# Substitutions in a nanobody against a DUF4625 domain-containing protein

The target is a DUF4625 domain-containing protein from Mariniphaga sediminis.

Target sequence: MKTKLFLLALTLTTALFFTSCNDEDEIPRPEITGFELGIDNNKTGHIGHDVHVDAKITAPGKIEKVRVVIHPEGEHESKSATFLSEEEEWKVDSIYTEFSGLKNATFHKHIDIPDYAKEGDYHFHFIVTDMEGNQASLDEELEIMHGDGHSH

Starting nanobody, numbered sequentially along the chain: QVQLVESGGGSVQAGGSLRLSCAASGSTSSIIGRGWFRQAPGKEREGVAALYKLLDLIYYANSVKGRFTVSLDNAKNTVYLQMNSLKPEDTALYYCAARDYLGGYLDAPEDYAYWGQGTQVTVSA

Computed backbone of the complex, before any changes:
């Protein structure tokens, strides 16, 4: 009976695991691509009609929610825009959770512009939050105007 | 122009608390967001907490969630960072920052236009 002594040949296989360690502490942030606001990305909307929003979302940390905010220009951190007549102001703050858990999604929504909306300049915010708490956002200026005058 | 002045840094033992303050002055009506960043020796500057109050957007780094709280006092034009249960790894130079544009990332230093000089926080074991 011979105790084979080939034990040494097996120790060389473990040295091959030293590949570069990617950092484990950072999940890549969400990305927003292919963004379009309004027809041909014209960043306009017409009272009594709608405006479309298109975007492709990539979120390695998995999408938690998408938030769309539209508000009149001039609202800032410490401004009291709420002291003005709010009954005539059009604002949007919509949260979309149907993409929750996805790493990739195509966002396509139409946002109605009510008849009471005032023409003028608005800020548009598109905000993606992933399940790791990372956020990416895109800001645009959106011009709201009267259409061709056919709506009432 | 916006100027930012931090205060409240110092030395504390592990488990202790500190509150940082950052007063803003100048043309502050353009500010839409505020952030706290930190830089330890040999490390890159990292986002700690950020706030865009109009939209109720708040960011915390995972390493500080549940221990740190960011808040804004509009009347004093001052953003605060309440730091509780401090650990030695929280030792860093802490910077206040402000931005006049939301796009991009709340935790990215390159997305902030205005910076304070920094205040040192040292946490001993």
């Amino acid at each position: 009976m011979k105790t084979k002594l080939f034990l040494l040949a097996l120790t060389l296989t473990t040295a091959l695991f030293f590949t570069s360690c990617n950092d484990e502490d950072e999940i890549p942030r969400p990305e927003i691509t292919g963004f379009e606001l309004g027809i041909d990305n014209n960043k306009t909307g017409h009272i009594g009609h709608d405006v479309h929003v298109d975007a492709k979302i990539t979120a390695p940390g998995k999408i938690e929610k998408v938030r769309v905010v539209i508000h009149p220009e001039g609202e800032h951190e410490s401004k009291s825009a709420t002291f003005l007549s709010e009954e005539e102001e059009w604002k949007v703050d919509s949260i979309y959770t149907e993409f929750s858990g996805l790493k990739n999604a195509t966002f396509h929504k139409h946002i109605d512009i009510p008849d009471y909306a005032k023409e003028g300049d608005y800020h548009f915010h598109f905000i993606v939050t992933d399940m790791e708490g990372n956020q990416a956002s895109l800001d645009e200026e959106l011009e709201i105007m009267h259409g061709d005058g056919h709506s009432h | 122009q916006v100027q930012l002045v931090e205060s409240g840094g110092g030395s504390v033992q592990a488990g202790g608390s500190l509150r940082l303050s950052c007063a803003a002055s100048g043309s502050t009506s353009s500010i839409i967001g505020r952030g706290w960043f930190r830089q330890a020796p040999g490390k890159e500057r990292e986002g700690v907490a950020a706030l865009y109050k109009l939209l109720d957007l708040i960011y915390y780094a995972n390493s500080v969630k549940g221990r740190f709280t960011v808040s804004l006092d509009n009347a004093k034009n001052t953003v605060y960072l309440q730091m509780n249960s401090l650990k030695p790894e929280d030792t860093a130079l802490y910077y206040c920052a402000a931005r006049d544009y939301l796009g991009g990332y709340l935790d990215a230093p390159e997305d902030y236009a205005y910076w304070g000089q920094g205040t040192q926080v040292t946490v001993s074991a």

Every structure and outcome here is computed, and none is measured.

1. Problem: Is the predicted effect on affinity of phenylalanine in place of Tyr52 (CDR2) and serine in place of Gly103 (CDR3) enhancing, neutral or detrimental? Solution: Enhancing; this design becomes the running best. Gly103 only grazes the target, whereas Ser103 packs against and hydrogen-bonds to target Asp139. Position 52 gives up a marginal contact, while binder Leu102 and Leu106 gain packing on target Ile127 and Gln135, respectively. A closer CDR3 fit may explain the gain, though neither substitution is tested alone.

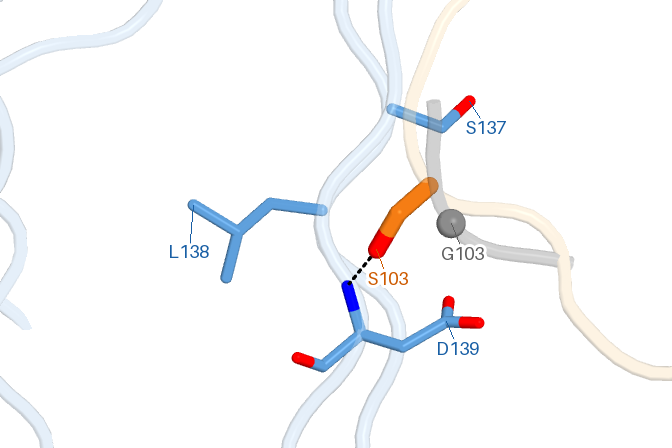
Serine in place of Gly103 beside target Ser137, Leu138 and Asp139, with the old side chain gray, the new orange and target residues blue. These views use one predicted model apiece and draw its polar contacts as dashes; the text follows the consensus of the predictions, so the two can differ.

2. Problem: In predicted binding, is lysine in place of Arg34 (CDR1) with phenylalanine in place of Leu102 (CDR3) an improvement or a regression? Solution: A large regression. In the running best, Arg34 forms a salt bridge with target Glu77, and Leu102 rests against target His125, Ile127 and Ser137. The variant cannot be placed reliably, so either site could be responsible.

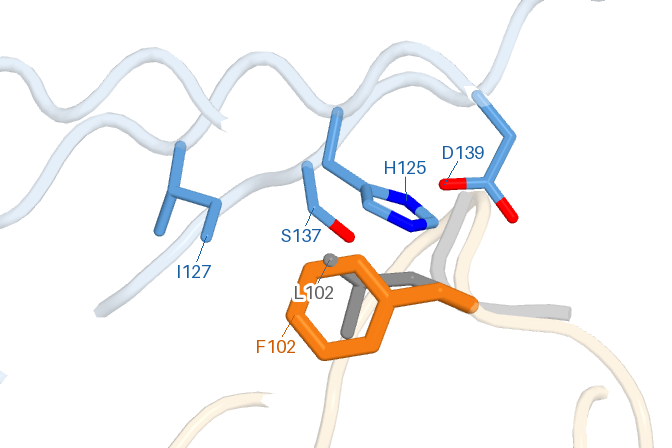
Phenylalanine in place of Leu102, with target His125, Ile127, Ser137 and Asp139.

3. Problem: What happens to predicted affinity with glycine in place of Tyr101 and aspartate in place of Ala108, both in CDR3? Solution: It rises, and both are kept. Before and after, position 101 only brushes target Asp139, and position 108 target Arg29. Binder Ser103 even loses some contact with Asp139. Charge attraction between Asp108 and Arg29 is plausible, but the contacts do not explain the gain.

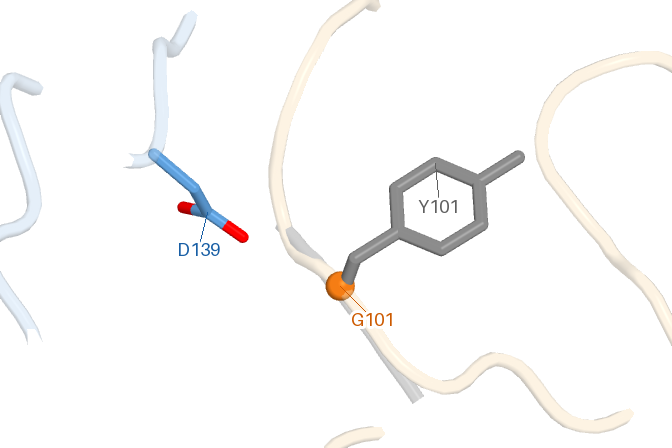
Glycine in place of Tyr101, near target Asp139.

4. Problem: Does proline in place of Lys53 (CDR2), with tyrosine in place of Leu102, compromise predicted recognition? Solution: Yes, it is compromised. Tyr102 packs against target His125 and Asp139, giving up leucine's packing on Ile127 and Ser137. Position 53 and binder framework Leu72 both lose touch with target Glu77. Proline may distort CDR2, but the two effects cannot be separated.

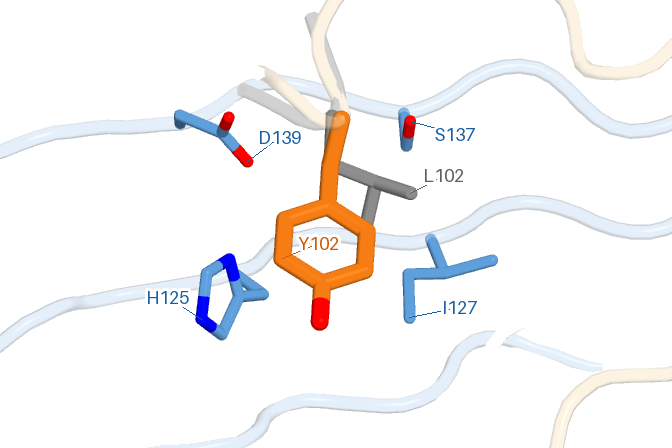
Tyrosine in place of Leu102, with target His125, Ile127, Ser137 and Asp139.

5. Problem: Classify the predicted effect on affinity of asparagine in place of Gly104 and alanine in place of Tyr105, both in CDR3. Solution: Strongly detrimental, with no dependable bound arrangement. In the running best, Gly104 pairs backbone to backbone with target Ser137, while Tyr105 lies against target Arg29 and Ala136 and hydrogen-bonds to the Pro30 backbone. Asparagine may crowd the pairing, and alanine lacks both ring and hydroxyl.

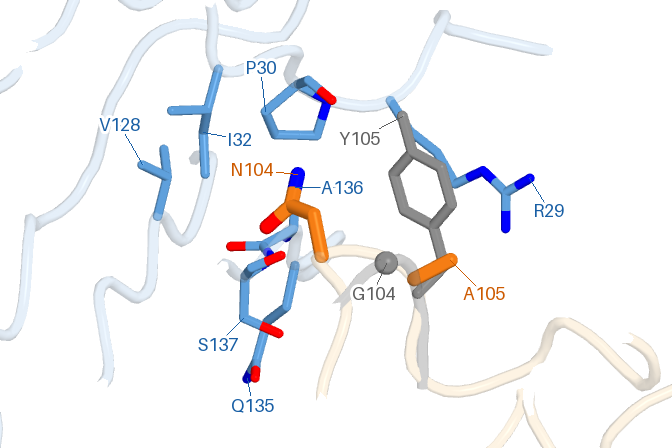
Asparagine in place of Gly104 and alanine in place of Tyr105, overlaid on the earlier pose near target Arg29, Pro30, Ala136 and Ser137.

6. Problem: Is glutamine in place of Leu102 with tryptophan in place of Tyr105 expected to improve or weaken binding? Solution: To weaken it greatly; no trustworthy complex emerges. Glutamine puts a polar amide where leucine meets target His125 and Ile127, and tryptophan is bulkier than tyrosine and lacks its hydroxyl. Either could unseat CDR3.

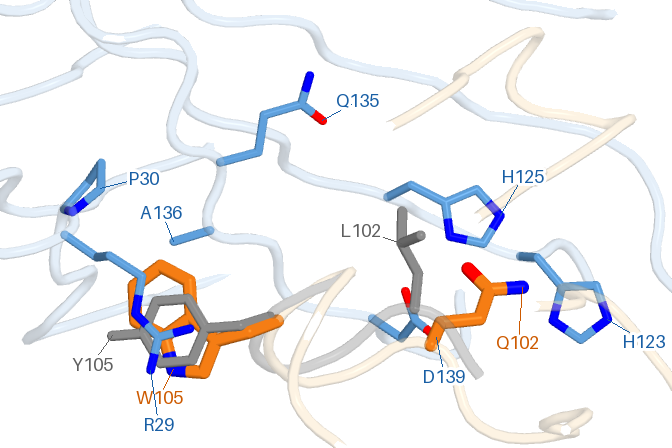
Glutamine in place of Leu102 and tryptophan in place of Tyr105, overlaid on the earlier pose near target Arg29, Pro30, His125 and Asp139.

7. Problem: How does modelled affinity respond to serine in place of Ile32 (CDR1) and tyrosine in place of Leu102? Solution: It rises, giving a new running best. Position 32 remains peripheral, and Tyr102 again lies against target His125 and Asp139. Binder Leu57 gains packing on target Ile127 and Gln135 as binder Leu106 leaves Gln135, and Gly104 adds hydrogen bonding to target Ser137. Since design 4 shares this tyrosine, proline looks the likelier liability there.

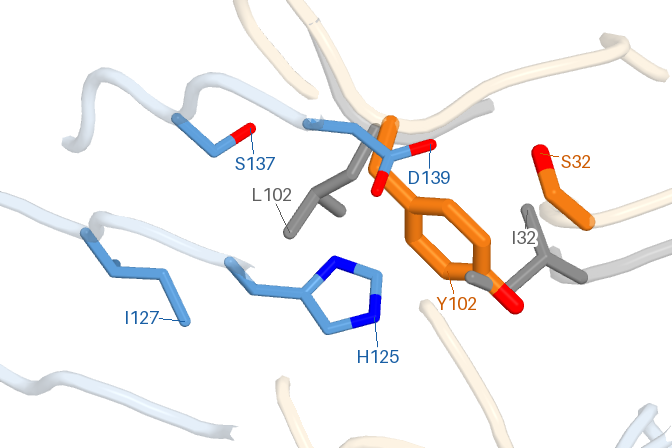
Serine in place of Ile32 and tyrosine in place of Leu102, with target His125, Ile127, Ser137 and Asp139.

8. Problem: Does predicted recognition suffer with proline in place of Lys53 and aspartate in place of Leu54, both in CDR2? Solution: Yes, it suffers. Proline loses lysine's packing on target Glu77. Leu54 nestles against target His71, Glu75 and His76, whereas aspartate only skims His76 and Glu77, perhaps repelled by this acidic loop.

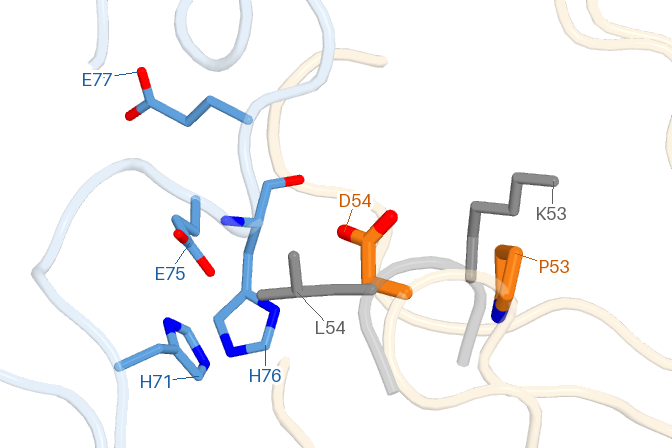
Proline in place of Lys53 and aspartate in place of Leu54, with target His71, Glu75, His76 and Glu77.

9. Problem: Is aspartate in place of Leu54 with lysine in place of Glu110 (CDR3) enhancing, neutral or detrimental for computed affinity? Solution: Detrimental. Asp54 hydrogen-bonds to target His76 but loses the packing on His71 and Glu75. Position 110 makes no lasting contact either way, suggesting that the new bond does not repay the loss of leucine's nonpolar surface.

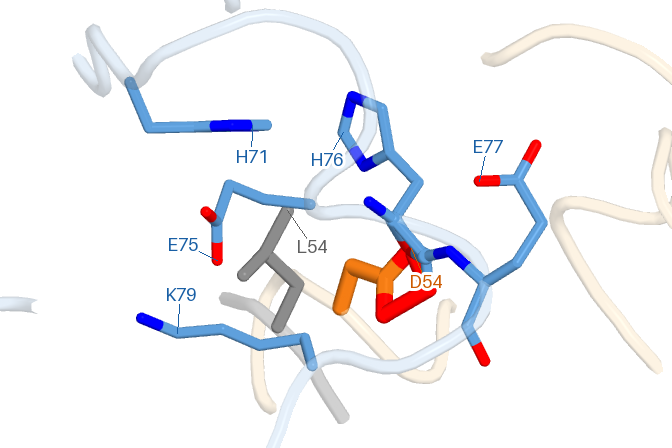
Aspartate in place of Leu54, near target His71, Glu75, His76 and Glu77.

10. Problem: Does predicted binding improve or regress with glutamate in place of Leu54, leucine in place of Tyr102 and glutamate in place of Asp111 (CDR3)? Solution: It regresses. Glu54 hydrogen-bonds to target His71 but leaves Glu75 and His76. Leu102 trades packing on target His125 and Asp139 for Ile127 and Ser137, and binder Leu57 loses target Gln135. Position 111 stays off the interface, making the other substitutions likelier causes.

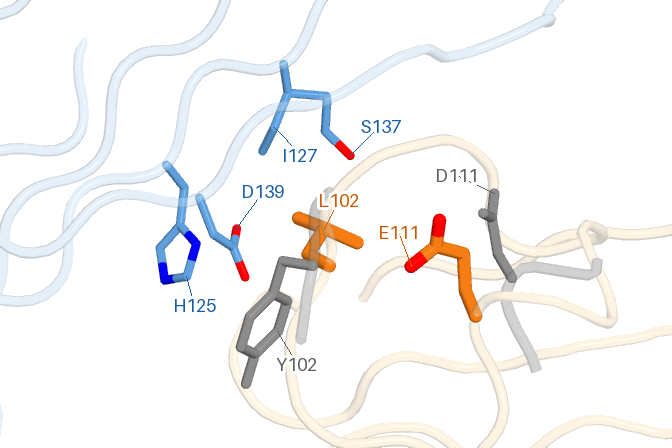
Leucine in place of Tyr102 and glutamate in place of Asp111, with target His125, Ile127, Ser137 and Asp139.

11. Problem: What happens to predicted affinity with just glutamate in place of Leu54 and leucine in place of Tyr102? Solution: It falls, so the loss does not require Glu111. Glu54 finds no stable partner, Leu102 lies against target His125, Ile127 and Ser137, and binder Leu57 and Gly104 each lose some contact. A new salt bridge from binder Asp108 to target Arg29 apparently cannot compensate.

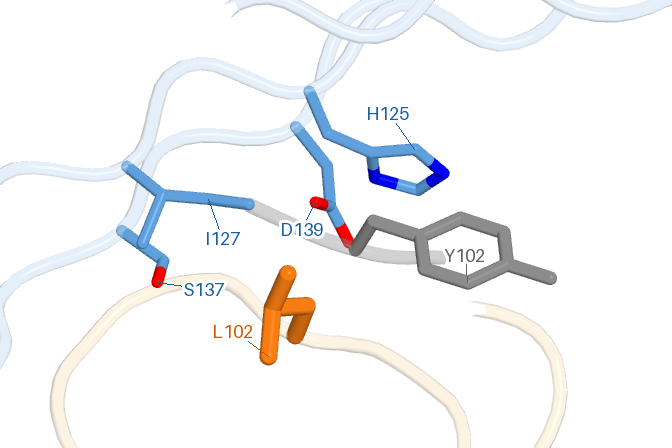
Leucine in place of Tyr102, with target His125, Ile127, Ser137 and Asp139.

12. Problem: Does threonine in place of Ile58 (CDR2), with alanine in place of Gly104, compromise modelled recognition? Solution: Yes, severely. The binder shifts: Ala104 abandons glycine's pairing with target Ser137 for contacts with Ile127 and Asp139, and binder Tyr102 moves from target His125 to His71, Glu75 and His123. Position 58 loses a faint contact with target Gln135. The original pairing may leave no room for even a methyl group.

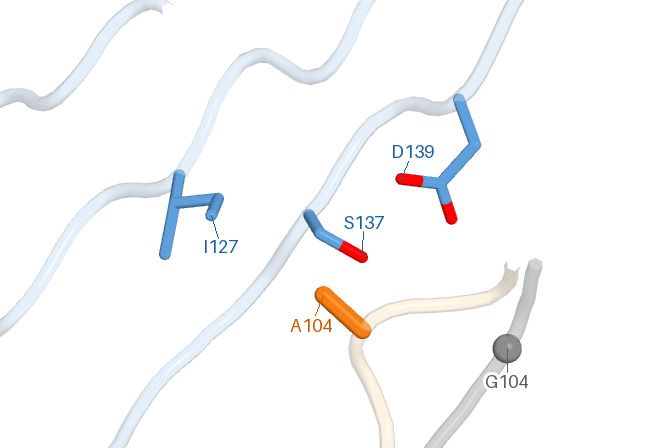
Alanine in place of Gly104 near target Ile127, Ser137 and Asp139, with the old binder overlaid on the new pose.

13. Problem: Classify the predicted effect on affinity of tyrosine in place of Leu57 (CDR2) and arginine in place of Tyr105. Solution: Strongly detrimental, and the binder's placement is uncertain. Arginine would bring positive charge to where Tyr105 meets target Arg29, and tyrosine may not fit leucine's site on target Ile127 and Gln135. Either could be the cause.

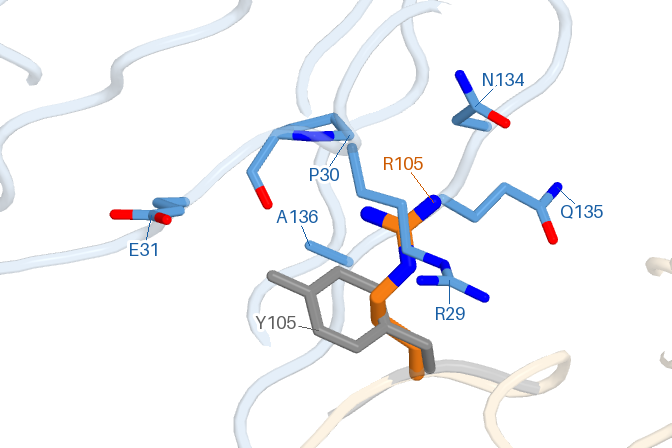
Arginine in place of Tyr105, overlaid on the earlier pose near target Arg29, Pro30, Gln135 and Ala136.

14. Problem: For predicted binding, is leucine in place of Tyr102 with aspartate in place of Ser103 an improvement or a regression? Solution: A large regression. Leu102 resumes its earlier packing, and binder Gly104 loses some hydrogen bonding to target Ser137. Asp103 makes more contact with target Asp139 than serine does, but this brings like charges together, which may outweigh the added contact.

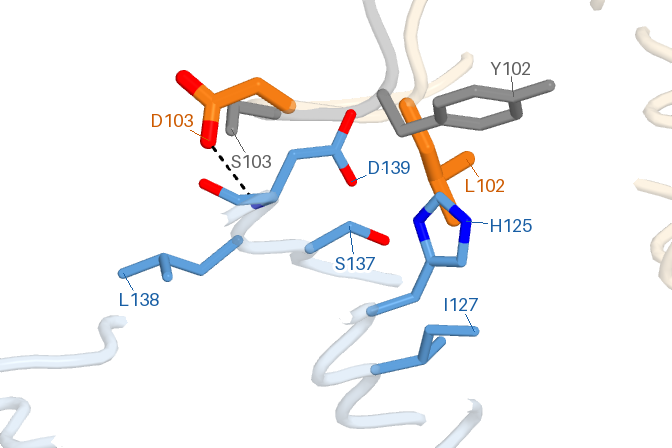
Leucine in place of Tyr102 and aspartate in place of Ser103, with target His125, Ile127, Ser137 and Asp139.

15. Problem: How does computed affinity change with histidine in place of Arg34, asparagine in place of Asp56 (CDR2) and leucine in place of Ile58? Solution: It falls sharply. Histidine, shorter and mostly neutral, loses the salt bridge to target Glu77. Positions 56 and 58 lose only glancing contacts with target Arg67 and Gln135, so the bridge is the likeliest cause.

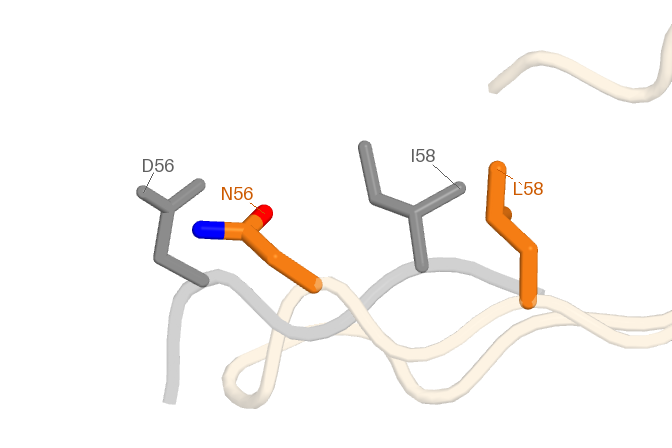
Asparagine in place of Asp56 and leucine in place of Ile58, with no target residue near enough to draw.

16. Problem: Is predicted recognition compromised by threonine in place of Ile58, asparagine in place of Ser103 and lysine in place of Glu110? Solution: No, it improves, and all three are kept. The Thr58 backbone now hydrogen-bonds to target Gln135, Asn103 preserves serine's bond to the target Asp139 backbone, and Lys110 has no regular partner. Binder Leu54 and Gly104 lose some contact. Credit cannot be assigned, but the result points toward Asp54 and Ala104 as the liabilities in designs 9 and 12.

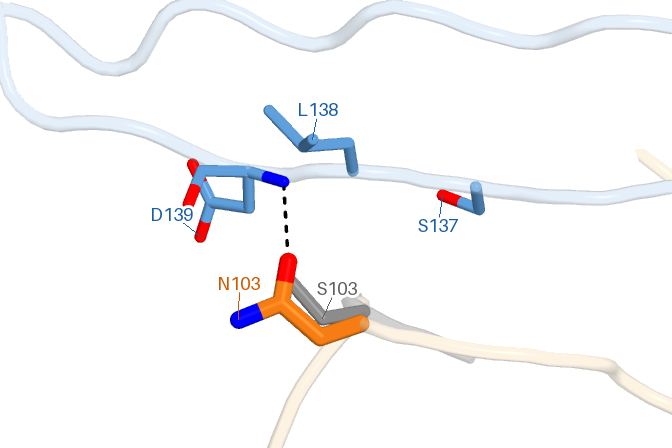
Asparagine in place of Ser103, beside target Ser137, Leu138 and Asp139.

17. Problem: Is leucine in place of Ile31 (CDR1) with phenylalanine in place of Tyr59 (CDR2) enhancing, neutral or detrimental for predicted affinity? Solution: About neutral, so the running best stands. Position 31 loses a slight contact with target Glu77, and position 59 still grazes target Gly133 and Gln135. Conservative changes at these rim positions seem to matter little.

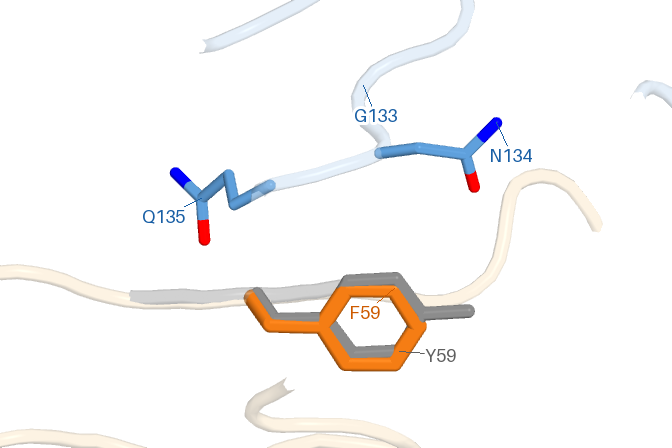
Phenylalanine in place of Tyr59, near target Gly133, Asn134 and Gln135.

Design 16 is the best overall and is predicted to bind far better than the starting nanobody. It carries Ser32, Phe52, Thr58, Gly101, Tyr102, Asn103, Asp108 and Lys110.

Final sequence: QVQLVESGGGSVQAGGSLRLSCAASGSTSSISGRGWFRQAPGKEREGVAALFKLLDLTYYANSVKGRFTVSLDNAKNTVYLQMNSLKPEDTALYYCAARDGYNGYLDDPKDYAYWGQGTQVTVSA

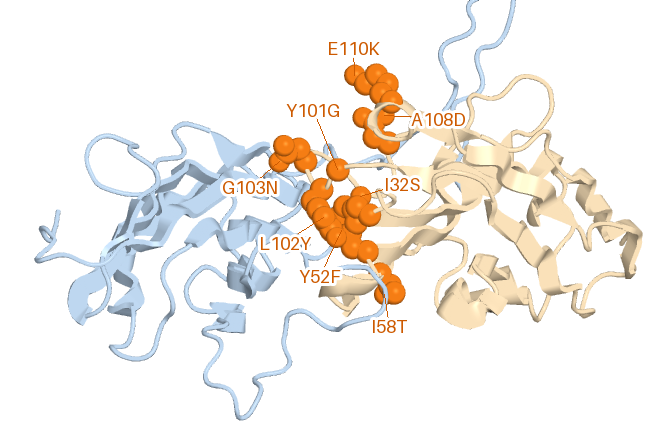
The final complex, with the target pale blue, the binder pale orange and side chains that differ from the start as orange spheres.

The predictions favor a CDR3 that lies along the target strand from Gln135 to Asp139. That means tyrosine or leucine at binder position 102 against target His125, a neutral hydrogen-bonding side chain at 103, glycine at 104 for backbone pairing, and tyrosine at 105 against target Arg29, which also forms a salt bridge with binder Asp107. Elsewhere they favor binder Arg34 and Lys53 beside target Glu77, Thr58 beside target Gln135, and nonpolar leucines at 54, 55 and 57, which together cover target Glu75, Val69, His125 and Ile127.

They disfavor designs with acidic residues at binder positions 54 or 103, proline at 53, or replacements for Arg34, Gly104 or Tyr105. Because the substitutions always come in groups, each of these preferences is an inference.